Q: The target is a bifunctional nuclease family protein from Halorussus.

Target sequence: MNAEIDAVRVAMTDDGPVPVVVLAPDDADEEVLPIFIGFEEAVSIARGMEAEDIGRPLTHDLTLDLVEELGGRVTRVVVSSLEDNTYIADLHIDTPRGDTVVDARPSDSLALAARTNAPIEIETDVFESGRRDREEFDQLQDIREVAELGP

Starting minibinder: SFFRYLSEDQRERFREHLAELFRAPSSESAREASSSLSELLEEIEREGPGDPEAREEVEAAREFLEFLFELAERRQ

This is the structural model for those sequences.
């Protein structure tokens, strides 16, 4: 199923802030796939969603530079399986020598998708296993809304 | 997780200052919250176990806060 990065949010738990990337299927309004991630991953995904450079280049910026210098292009990301409570993504890359697929963490793949606007997909059985009600996450602080202080 | 290296007081202070940063009504208030968070991270590093895993998690939290500060400044 096709999806988009809805937001990178922070759950303010008793143990502290825990970032979560929220994937929203294009055809479902009430359900999302939440993927809990670390601070580093949250920064990289959120930075990729911003149009302008923020701070120094991250590993994902270098990764894309290398792919592109070698003539490749990220074509899509698929959240393809859930194994032992760990999501796995397939990173699809077109290269001059043919198409390839790289197994990757969802966080790394989504960081690249955010930078390239590559399509994001979720396997239906993965979504069914991990889906949650959108309302559980809509109240959480979006990390990209940190400074709504006016013009 | 980063927070397993923190006392209950440090976790509560981190949460409060981070919420203040997100809700800051002015640039001055944002800088105050940012300064409080930076000081707290230094305290955590100083008082923490000092092993490589703990240091990596503190650095990740620092980079996260730096990203938030930069984003806040750009949206002024």

A: All structures and binding effects discussed here come from calculation, not measurement.

Q: What comes of changing the binder's arginine 15 to methionine, glutamate 70 to lysine and alanine 72 to phenylalanine?

A: This mutant underperforms the starting design in silico, so the start remains the incumbent. Arg15 packs against target Met12 and hydrogen-bonds to the backbone of Thr13 and Asp14, which methionine's side chain cannot do. Glu70 grazes target Ile54 and Gly55, and Ala72 rests on Val146. The mutant has no reliable pose, and no single substitution can be blamed.

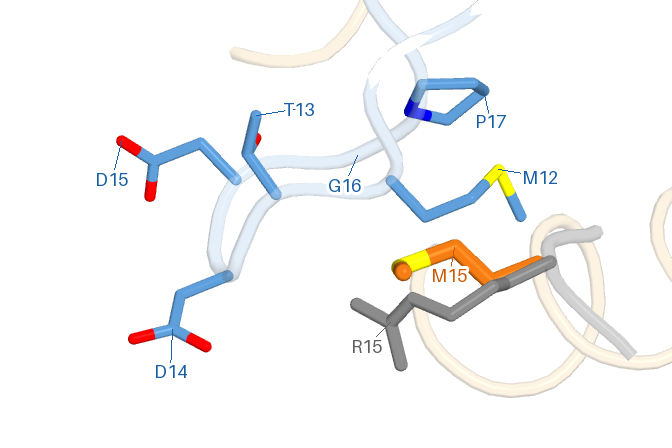
Arginine 15 to methionine, with the old side chain gray, the new one orange and target Met12 through Pro17 blue. Dashes in these pictures mark polar contacts in a single prediction; the text follows the consensus of the predictions, so the two can differ.

Q: How about phenylalanine 22 to methionine?

A: It ties with the incumbent and is not kept. From helix 1, either side chain meets target Gln141, Ile143 and Val146, suggesting the ring is dispensable. Methionine adds Val10, while binder Arg15 loses target Met12.

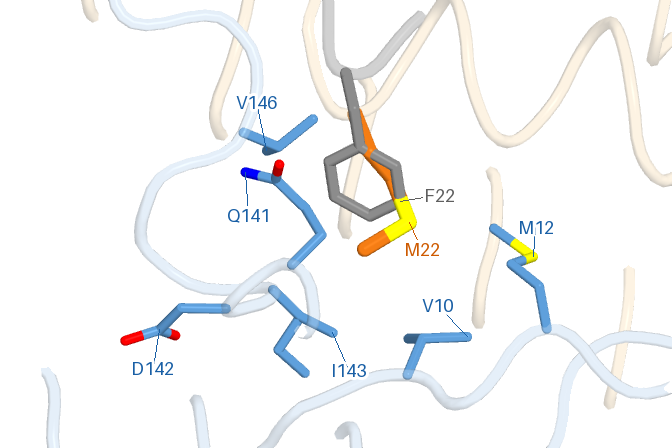
Phenylalanine 22 to methionine, with target Val10, Gln141, Ile143 and Val146.

Q: And serine 27 to glutamate?

A: The calculation has no real preference, so serine stays. This helix 2 position goes from brushing target Leu149 to packing against it, with no evident benefit.

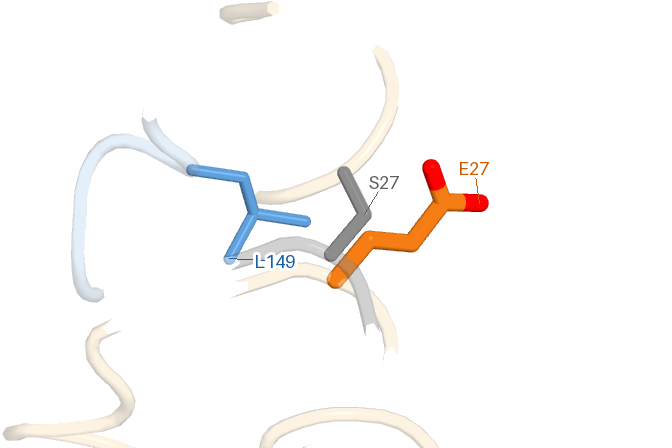
Serine 27 to glutamate, beside target Leu149.

Q: What does alanine 60 to methionine do?

A: It is disfavored by the calculation. Ala60, in helix 3, sits against target Glu40. A longer side chain may not fit, though the mutant's placement is too uncertain to tell.

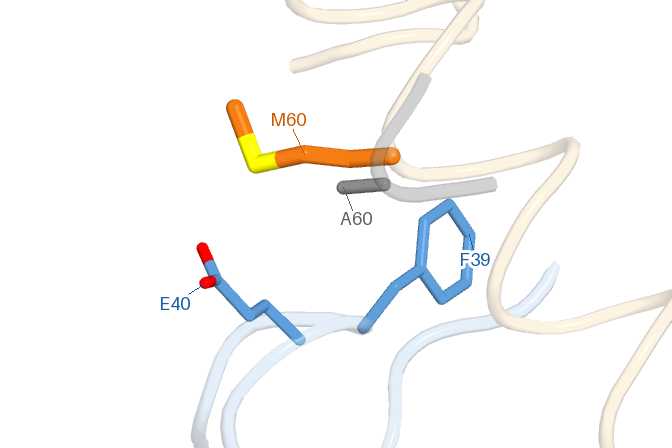
Alanine 60 to methionine, near target Phe39 and Glu40.

Q: What about arginine 15 to tyrosine, phenylalanine 22 to leucine and glutamine 76 to phenylalanine together?

A: The combination underperforms in silico. It replaces Arg15, which bonds to the target backbone, Phe22, which lies on target Ile143 and Val146, and the terminal Gln76, which skims target Leu149 and Pro151. No dependable structure emerges, and their effects cannot be separated.

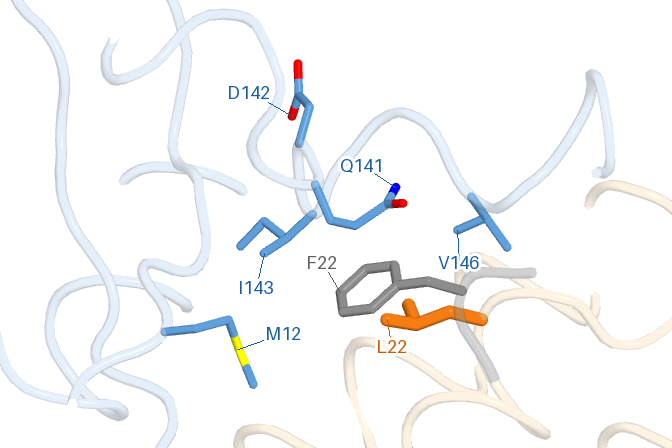
Phenylalanine 22 to leucine, with target Gln141, Ile143 and Val146.

Q: How does leucine 68 to phenylalanine fare?

A: The calculation disfavors it. Leu68, in helix 3, touches target Ile143. The ring may be too bulky there, but its contacts cannot be assigned.

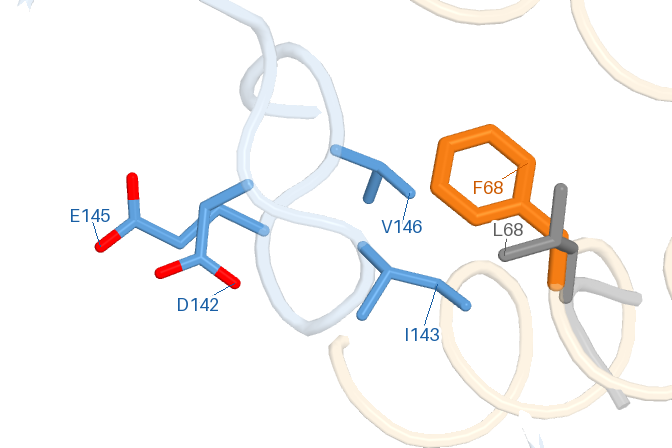
Leucine 68 to phenylalanine, near target Ile143 and Val146.

Q: And phenylalanine 67 to methionine?

A: This mutant underperforms in silico. Phe67 lies against Val43, Ala46 and Arg47 of a target helix, and Ile54 of a loop. The new pose is uncertain, but a flexible chain plausibly covers that surface less well than a broad ring.

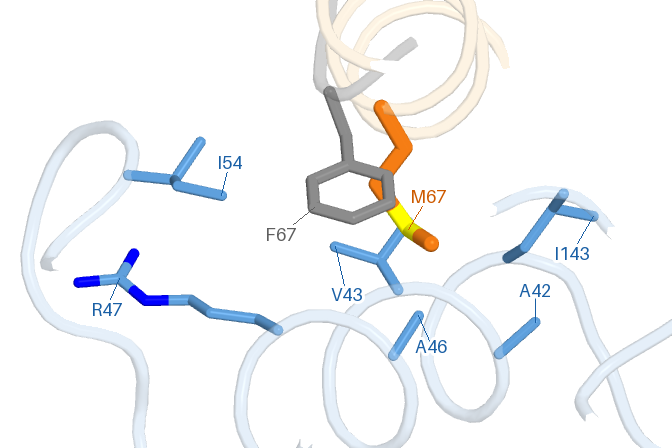
Phenylalanine 67 to methionine, overlaid on the earlier pose, with target Val43, Ala46, Arg47 and Ile54.

Q: What happens with alanine 24 to phenylalanine?

A: It is disfavored by the calculation. Ala24, in a binder loop, makes no lasting target contact, and the mutant cannot be placed reliably, so contacts do not explain the result.

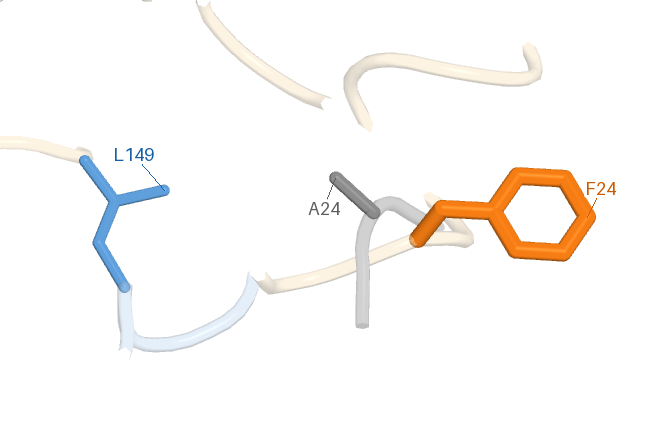
Alanine 24 to phenylalanine, with target Leu149.

Q: What about phenylalanine 3 to isoleucine?

A: It comes out level in silico and is not adopted. Phe3, in the binder's opening loop, touches target Asp15, Gly16, Pro17 and Phe39, whereas isoleucine keeps only Asp15 and Gly16. Elsewhere, binder Arg74 trades a hydrogen bond to target Asp53 for a salt bridge with Glu50, which may compensate.

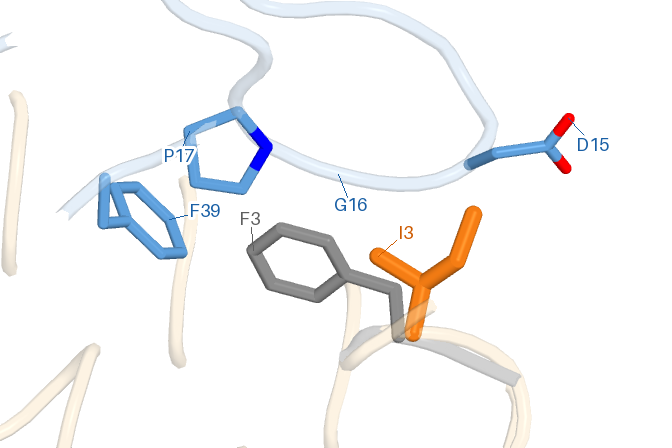
Phenylalanine 3 to isoleucine, with target Asp15, Gly16, Pro17 and Phe39.

Q: And glutamate 63 to leucine?

A: It outperforms the incumbent in silico and takes its place. Glu63, in helix 3, forms a salt bridge with target Arg56 but sits near the like-charged Glu40. Leucine packs against target Glu40, Val43 and Leu58. Relieving repulsion and adding nonpolar contact probably outweigh losing that bridge, along with binder Arg74's links to target Glu52 and Asp53.

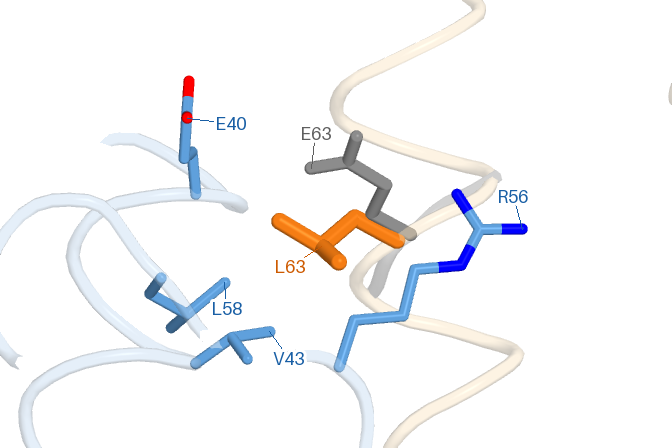
Glutamate 63 to leucine, among target Glu40, Val43, Arg56 and Leu58.

Q: With Leu63 in place, what does arginine 75 to leucine do?

A: The calculation strongly disfavors it. Arg75, near the end of helix 3, hydrogen-bonds to the backbone of target Arg144. Leucine's side chain cannot, which is a likely cause, although there is no trustworthy pose to confirm it.

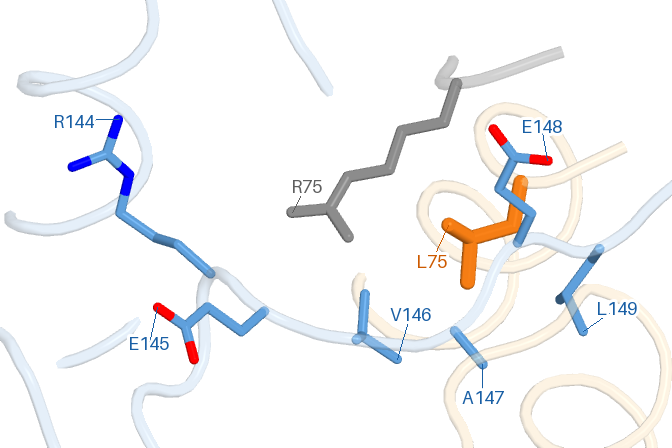
Arginine 75 to leucine, overlaid on the earlier pose, with target Arg144 through Leu149.

Q: How about leucine 68 to methionine?

A: It underperforms in silico. The incumbent's Leu68 touches target Ile143 and Val146, while methionine's placement is unresolved. Since phenylalanine also loses ground, leucine's shape seems to matter beyond its hydrophobicity.

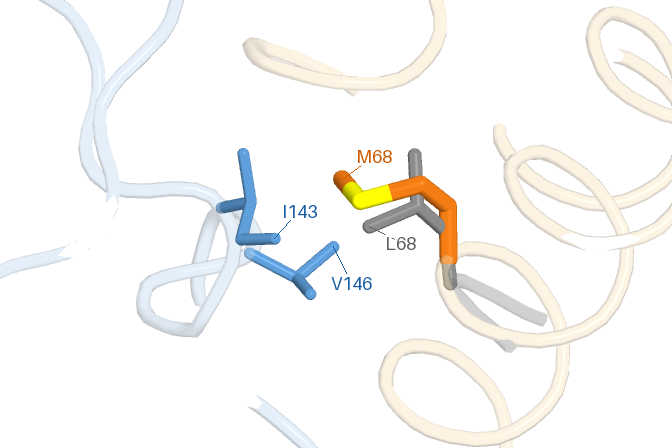
Leucine 68 to methionine, beside target Ile143 and Val146.

Q: And phenylalanine 64 to isoleucine?

A: This mutant underperforms by a wide margin in silico. Phe64 spans target Val10, Phe39, Val43 and Ile143, a hydrophobic patch assembled from distant parts of the chain. The shorter, branched isoleucine probably cannot reach across it, though its contacts are unknown.

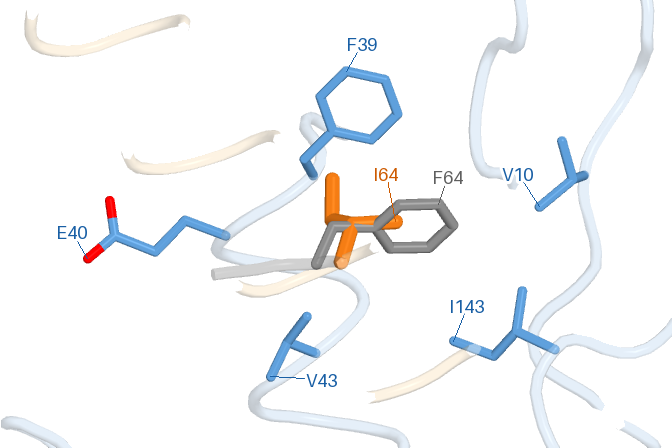
Phenylalanine 64 to isoleucine, overlaid on the earlier pose, with target Val10, Phe39, Val43 and Ile143.

Q: What comes of leucine 71 to phenylalanine?

A: It is heavily disfavored by the calculation. Leu71, in helix 3, fits among target loop residues Glu50, Arg144 and Val146. No clear arrangement is predicted for the mutant, but a rigid ring may crowd that space.

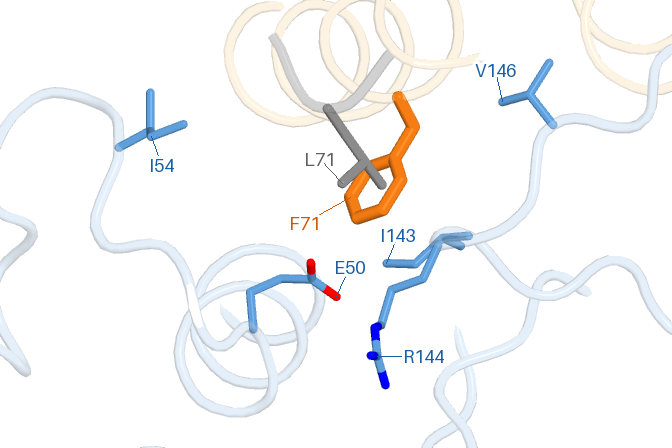
Leucine 71 to phenylalanine, with target Glu50, Arg144 and Val146.

Q: What about combining alanine 61 to tyrosine, phenylalanine 64 to tryptophan and leucine 71 to glutamate?

A: Together they greatly underperform in silico. Ala61 rests on target Phe39, Phe64 covers the hydrophobic patch, and Leu71 meets target Val146. Added bulk or a partly buried charge could be responsible, but the pose is unreliable and neither cause is isolated.

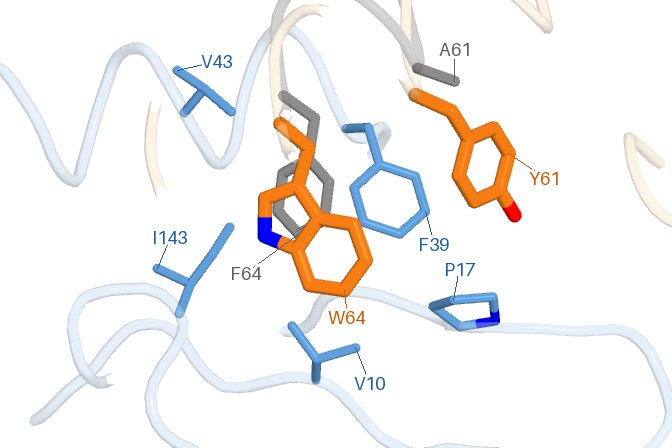
Phenylalanine 64 to tryptophan and alanine 61 to tyrosine, with target Phe39, Val43 and Ile143.

Q: How does phenylalanine 3 to tyrosine fare?

A: The calculation strongly favors it, and Tyr3 joins Leu63 in the incumbent. The ring keeps its contacts with target Asp15, Gly16 and Pro17, and tyrosine adds a hydrogen bond to the Pro17 backbone. Binder Arg11 also gains a salt bridge with target Asp15, while Phe14 reaches target Phe39 and Arg15 reaches target Pro17. The hydroxyl may anchor the loop and help seat helix 1.

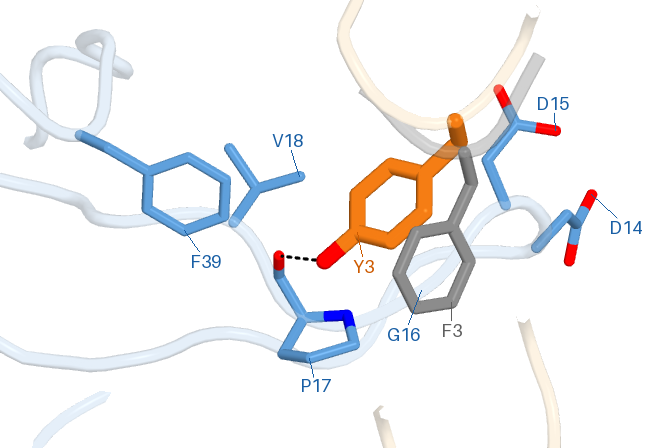
Phenylalanine 3 to tyrosine, with target Asp15, Gly16 and Pro17.

Q: And glutamate 12 to arginine?

A: The prediction is essentially unchanged, so the incumbent stands. Neither side chain holds a target contact from this helix 1 position, and the packing shifts elsewhere have no evident net effect.

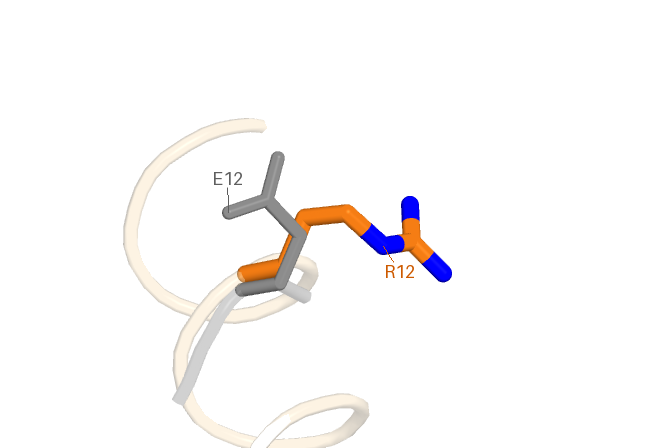
Glutamate 12 to arginine, with no target residue close enough to draw.

Q: What does glutamate 70 to arginine do?

A: It matches the incumbent in silico and is not carried forward. Glu70 now hydrogen-bonds to the backbone of target Gly55, whereas arginine lies against Ile54 and Gly55, apparently an even exchange.

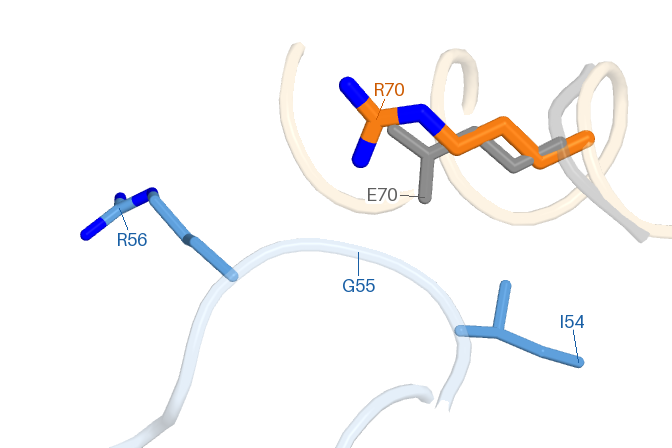
Glutamate 70 to arginine, near target Ile54, Gly55 and Arg56.

Q: What about serine 27 to alanine, phenylalanine 67 to tyrosine and glutamate 73 to methionine?

A: This mutant outperforms the incumbent in silico, and all three substitutions are kept. Tyr67 retains target Val43, Ala46 and Arg47 and exchanges Ile54 for Ile143. Ser27 and Glu73 both touch target Leu149, and Ser27 also Gly150, but their replacements make no stable contact. Binder Leu63 loses target Leu58, and Glu70 loses its hydrogen bond. These contacts do not clearly explain the gain, and no substitution can be credited alone.

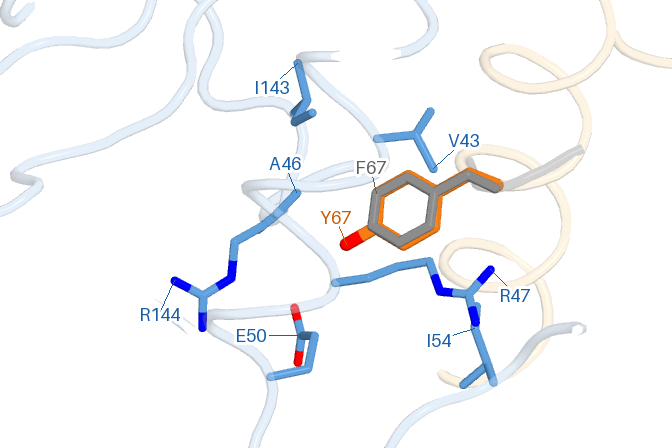
Phenylalanine 67 to tyrosine, with target Val43, Ala46, Arg47, Ile54 and Ile143.

Q: Which design is best overall?

A: The one carrying Tyr3, Ala27, Leu63, Tyr67 and Met73. It far outperforms the start in silico, and its interface is predicted with confidence.

Final sequence: SFYRYLSEDQRERFREHLAELFRAPSAESAREASSSLSELLEEIEREGPGDPEAREEVEAARLFLEYLFELAMRRQ

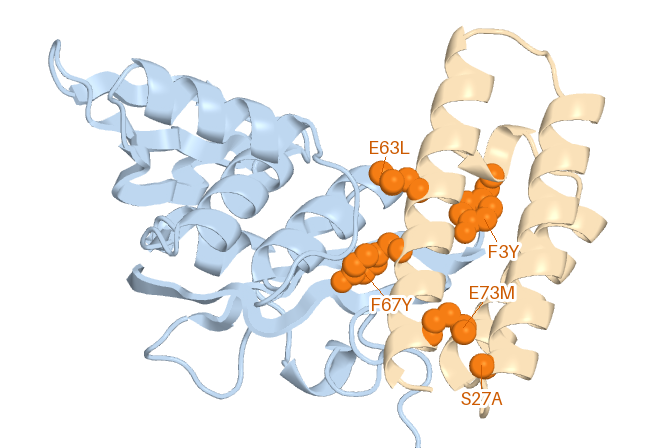
The final complex, with the target pale blue, the binder pale orange and side chains that differ from the start as orange spheres.

Q: What does this target want from a binder?

A: The predictions favor a closely fitted, largely nonpolar face on helix 3, set against target Phe39, Val43, Ile143 and Val146. On the binder, that means phenylalanine at 64, an aromatic ring at 67, leucines at 68 and 71, and leucine rather than glutamate at 63, beside target Glu40. Position 22 accepts phenylalanine or methionine.

They also favor hydrogen bonds to the target backbone at either end of the binder, from Tyr3 to target Pro17 and from Arg75 to target Arg144. They disfavor removing that arginine, adding bulk at alanines 24 and 60, and assuming that one hydrophobic side chain can replace another at 64, 67, 68 or 71.